The antibody Fv studied here covers a largely helical face of a bacterial HTH hxlR-type domain-containing protein. Hydrophobic side chains, threonines and a short loop occupy one side of this surface, while a helix bearing both acidic and basic residues runs along the other.

Target sequence: MANKMGYLSCLDTVKPVRDAIDVINGKWKLPIIISVMTGNERFTDIQESIPGITPKVLAKELKDLEQHQLIKRVVVDDYPVKILYKPEPYADTLTPIIDALKNWGLNHRKRIFNKE

Starting Fv: VH: EVQLVESGAEVKKPGASVKVSCKASGYDFLKSFMHWVRQAPGQRLEWMGWINVDKAYAKYSQKFQDRVTITRDTSASTAYMELSSLRSEDTAIYYCARTNFDLGFDEDEEEEEYNFYWGQGTLVTVSS VL: QSALTQPASVSGSPGQSITISCTGTSSDVGFGYVNSWFQQHPGKAPKLMLYDVSKRPSGVSSRFSGSKSGNTASLTISGLQAEDEADYYCSSMDVLGPIVFGGGTKLTVL

Numbering runs sequentially along each chain rather than by an antibody scheme. Binder residues are marked heavy or light, and all others belong to the target. Every structure, and every gain, loss or tie described below, is a computational estimate rather than a measurement.

## Design 1: heavy 103 and 105

Heavy L103I and F105P alter CDR-H3, where heavy Leu103 grazes Thr38 and heavy Phe105 rests against Pro31 and Ser49. The predicted outcome is a greatly destabilized complex, with no reliable binding pose. Proline removes the aromatic ring and constrains the backbone, which may explain this, although the isoleucine could contribute. The starting Fv remains the parent sequence.

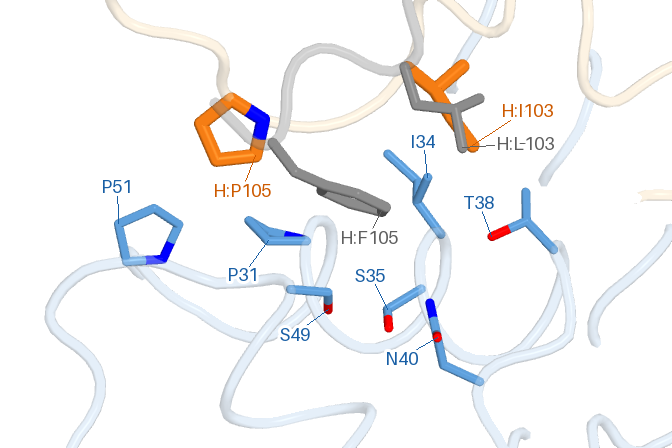
Heavy L103I and F105P near Pro31, Thr38 and Ser49, with old side chains gray, new ones orange and target residues blue. The close-ups each come from a single predicted structure, whose polar contacts are dashed; the text follows the consensus of the predictions, so the two can differ.

## Design 2: heavy 55 and 57

Heavy K55T and Y57H lie in CDR-H2. Heavy Lys55 touches Gly39 and hydrogen-bonds to Asn40, while heavy Tyr57 covers Thr38 and Gly39. The variant is predicted to have sharply lower affinity and is discarded. It cannot be placed with confidence, perhaps because both new side chains are too short to cover the target's loop.

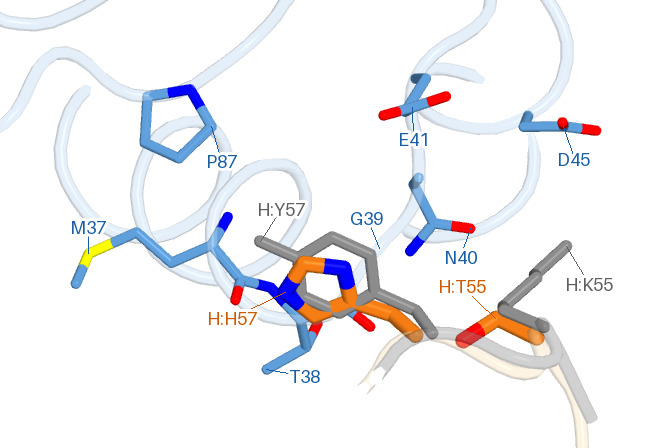
Heavy K55T and Y57H, overlaid on the earlier pose near Thr38, Gly39 and Asn40.

## Design 3: heavy 57 and 105

Heavy Y57S replaces the ring over Thr38 and Gly39, and heavy F105W enlarges the one against Pro31 and Ser49. Should these be adopted, the target is expected to be held far more weakly, so the parent sequence stays. No dependable pose emerges. Serine may leave a gap, tryptophan may crowd its site, or both.

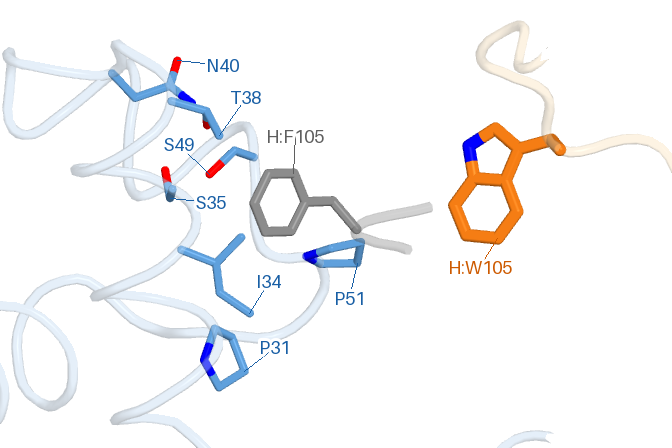
Heavy F105W, superimposed on the earlier pose beside Pro31 and Ser49.

## Design 4: heavy 55 and 57

Heavy K55M removes the amine that bonds to Asn40, and heavy Y57G removes the side chain lying on Thr38 and Gly39. Carrying both, the modelled complex appears much less stable than that of the parent sequence, and the pair is dropped. The pose is again uncertain. Methionine preserves much of lysine's length, so reach at heavy 55 alone seems insufficient.

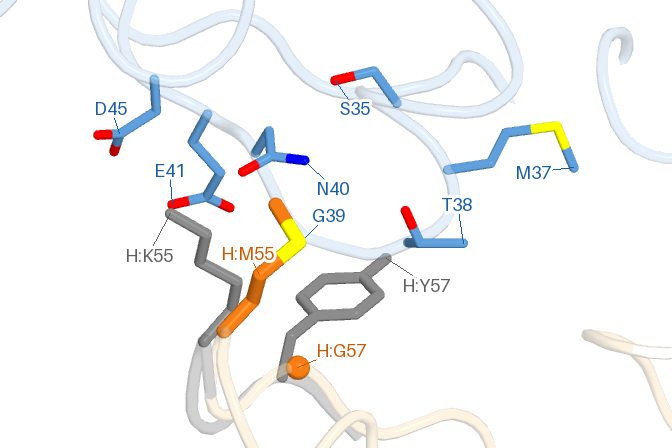
Heavy K55M and Y57G, set onto the earlier pose near Thr38, Gly39 and Asn40.

## Design 5: heavy 33 and 52

Heavy F33Y and N52F converge on Thr38: heavy Phe33 leans against it, and heavy Asn52 hydrogen-bonds to its backbone. The computed result is severe destabilization, and neither is kept. The Fv finds no convincing position. Phenylalanine cannot supply the amide's hydrogen bond, and two enlarged side chains may overfill the space.

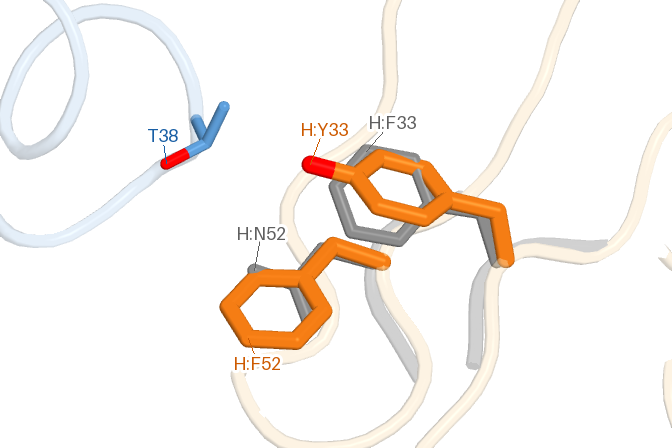
Heavy F33Y and N52F, overlaid on the earlier pose at Thr38.

## Design 6: both chains

Heavy Y57N and F105Q exchange the rings on Thr38/Gly39 and Pro31/Ser49 for amides. They come with light Y33V, at a position without steady contact, and light K55Q, which removes a positive charge near Lys110. Predicted affinity falls steeply, and the parent sequence stands. No trustworthy pose remains, suggesting that any relief of repulsion is outweighed, possibly by the lost aromatic packing.

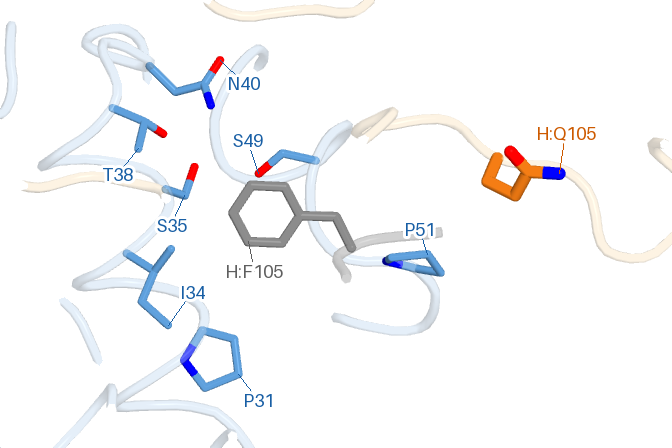
Heavy F105Q, placed on the earlier pose beside Pro31 and Ser49.

## Design 7: light 30 and 94

Light G30K changes a CDR-L1 glycine with no steady contact. Light D94N changes a CDR-L3 aspartate that touches Thr95 and sits near the similarly charged Asp99. With these adopted, the target is predicted to be held more tightly, and this becomes the parent sequence.

Light Asn94 still touches Thr95, and the backbone of light Val95 gains a hydrogen bond to Asp99. Removing a negative charge plausibly lets the loop settle against that aspartate. Light Lys30 makes no lasting contact, but its contribution cannot be separated out.

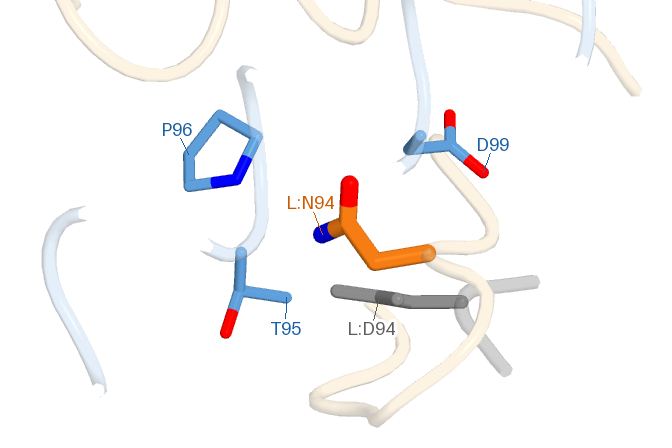
Light D94N beside Thr95, Pro96 and Asp99.

## Design 8: heavy 103 and light 33

Heavy L103E replaces a leucine now resting on Thr38, and light Y33N a tyrosine that brushes Asn103. The modelled complex appears less stable than that of the parent sequence, so both are set aside. Neither new residue keeps a steady contact. Glutamate is costly to bury and asparagine has less reach than tyrosine, so either could be responsible.

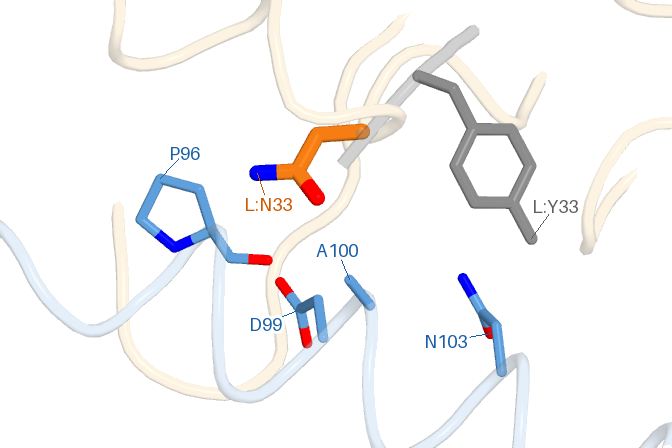
Light Y33N near Asp99 and Asn103.

## Design 9: light 95 and 96

Light V95K and L96Q change the tip of CDR-L3. Light Val95 lies against Asp99 and Lys102, besides making its backbone hydrogen bond, and light Leu96 contacts Ile34 and Met37. The predicted outcome is a large loss of stability, and the pair is rejected. The pose becomes unreliable. Glutamine probably suits the hydrophobic patch poorly, and the new lysine, though near Asp99, could be repelled by Lys102.

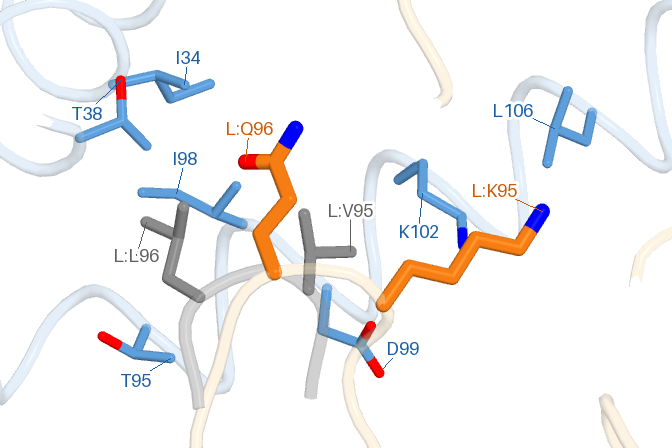
Light V95K and L96Q, overlaid on the earlier pose near Ile34, Asp99 and Lys102.

## Design 10: heavy 58 and 111

Heavy A58P alters a CDR-H2 residue without steady contact, and heavy E111P a CDR-H3 residue that only skims Lys110. This variant is predicted to enhance affinity and becomes the parent sequence.

Neither proline holds a target contact, but the pose shifts. Heavy Trp50 now meets Thr38, heavy Tyr57 reaches Glu41, and heavy Asp106 touches Pro51. Meanwhile, the hydrogen bonds from heavy Lys55 to Asn40 and from light Val95 to Asp99 disappear, as does the contact of light Asn94 with Thr95. The prolines may act indirectly, by restricting loop shape.

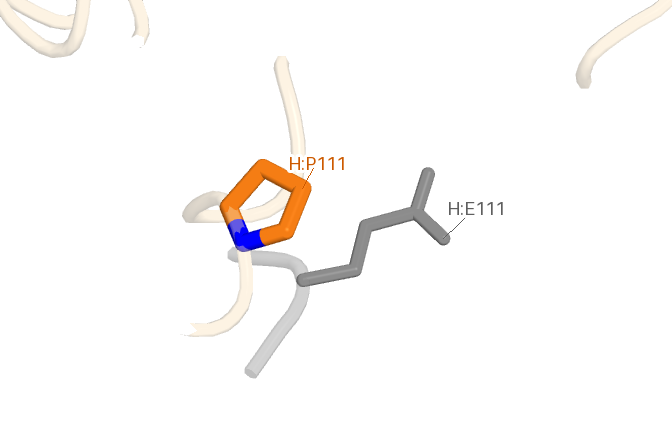
Heavy E111P, with the old binder overlaid on the new pose and no target residue close enough to draw.

## Design 11: heavy 103 and light 31

Heavy L103I reshapes the leucine on Thr38, while light F31K replaces a ring in faint contact with Asp99. Should both be adopted, a weaker hold on the target is expected, so neither goes forward.

Heavy Ile103 still contacts Thr38, and light Lys31 merely grazes Pro96, forming no salt bridge with Asp99. Heavy Asp106 loses Pro51 and light Tyr33 loses Asn103, hinting that one or both replacements disturb their neighbors.

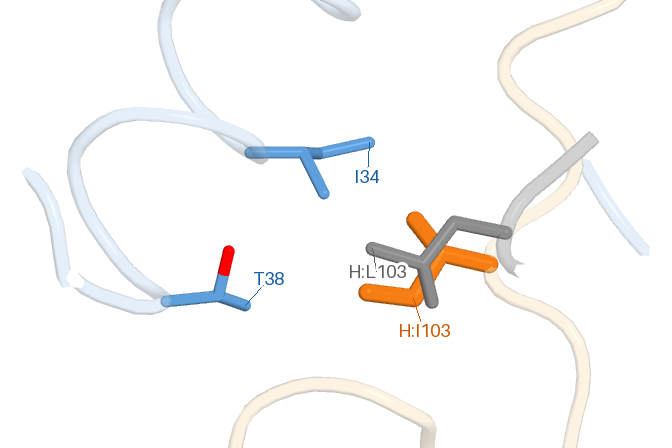
Heavy L103I beside Ile34 and Thr38.

## Design 12: light CDR-L3

Light M93E, L96I, G97L and P98V arrive together. Light Leu96 sits against Ile34, Met37 and Ile98, light Gly97 brushes Thr95, and the other two have no steady contact. Carrying all four, the complex appears more stable in the prediction, and this becomes the parent sequence.

Of the new residues, only light Ile96 engages the target, at Met37, Thr38 and Thr95. Light Val95 gains Ile98, heavy Phe101 gains Thr38, and heavy Leu103 moves from Thr38 to Ile34. Heavy Phe105 loses a contact with Ile34, and heavy Lys59 its salt bridge to Asp92. Better shared hydrophobic packing is a plausible explanation, though no single replacement can be credited.

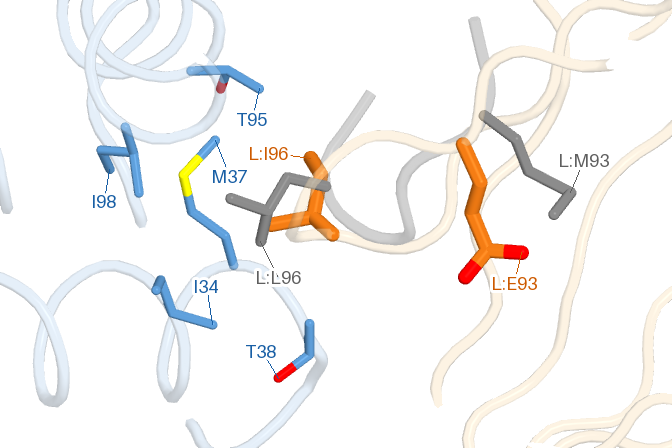
Light L96I and M93E, shown with Ile34, Met37, Thr38, Thr95 and Ile98.

## Design 13: heavy 54 and light 99

Heavy D54E and light I99L are conservative replacements of residues with no steady target contact. The computed stability of the complex is essentially unchanged, and the parent sequence is retained. Neither new side chain engages the target. Light Asp52 loses its salt bridge to Lys102 and its contact with Leu106, apparently at little cost.

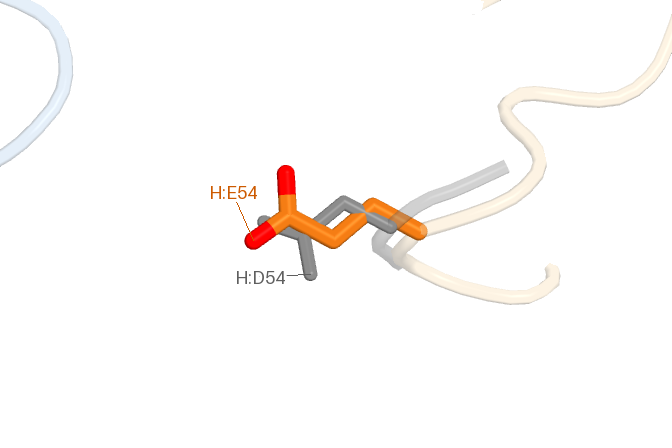
Heavy D54E, with no target residue near enough to be shown.

## Design 14: heavy 101 and 115

Heavy F101P replaces a ring against Ile34 and Thr38, while heavy N115S changes a residue with no steady contact. The variant is predicted to roughly preserve affinity and does not displace the parent sequence.

Neither new residue holds a contact, and light Asp52 again loses Lys102 and Leu106. Heavy Phe105 picks up Ser49, which may compensate, but the contacts do not fully explain the tie.

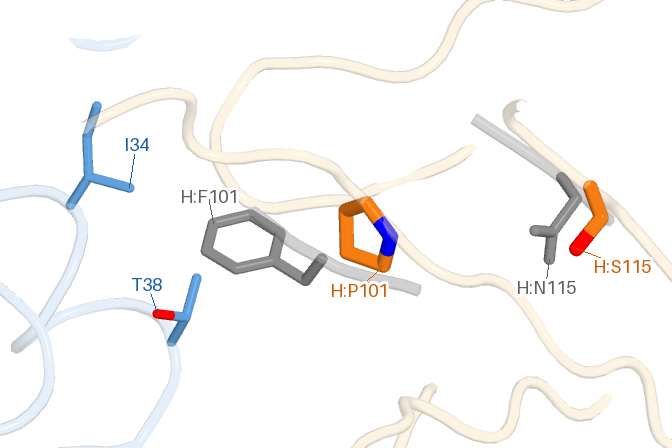
Heavy F101P and N115S, shown with Ile34 and Thr38.

## What the predictions favor

The best overall is design 12, predicted to bind far better than the starting Fv, with a confidently modelled interface. It carries heavy A58P and E111P, plus light G30K, M93E, D94N, L96I, G97L and P98V.

Final Fv: VH: EVQLVESGAEVKKPGASVKVSCKASGYDFLKSFMHWVRQAPGQRLEWMGWINVDKAYPKYSQKFQDRVTITRDTSASTAYMELSSLRSEDTAIYYCARTNFDLGFDEDEEPEEYNFYWGQGTLVTVSS VL: QSALTQPASVSGSPGQSITISCTGTSSDVKFGYVNSWFQQHPGKAPKLMLYDVSKRPSGVSSRFSGSKSGNTASLTISGLQAEDEADYYCSSENVILVIVFGGGTKLTVL

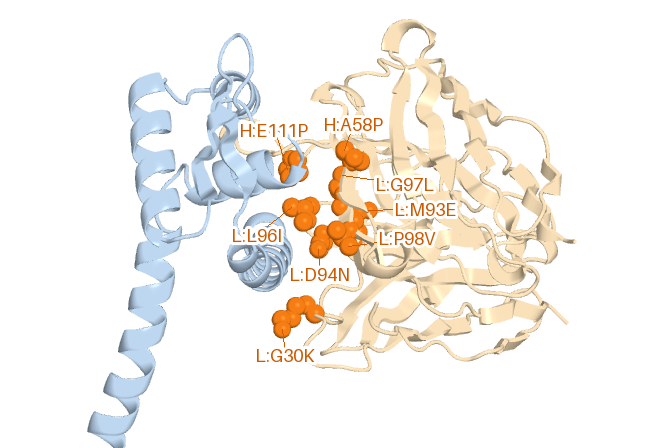
The final complex, with the target pale blue, the binder pale orange and side chains that differ from the start as orange spheres.

The predictions favor surrounding Thr38 with aromatic side chains at heavy 33, 50 and 57, and offering its backbone a hydrogen bond from a small amide at heavy 52. Heavy Tyr57 also covers Gly39 and Glu41, while heavy Lys55 finishes in a salt bridge with Asp45. The hydrophobic stretch of Pro31, Ile34, Met37 and Ile98 suits phenylalanine at heavy 105 and aliphatic residues at heavy 103, light 95 and light 96. Near Asp99, the models favor a neutral residue at light 94, with the backbone of light Val95 supplying a hydrogen bond. Heavy Phe101 and the light Asp52 salt bridge seem more dispensable.

The changes to avoid are shrinking heavy Tyr57, replacing heavy Phe105, adding bulk at heavy 33 and 52, and putting polar side chains on the hydrophobic patch. Since replacements always come in groups, these preferences remain inferences about each position.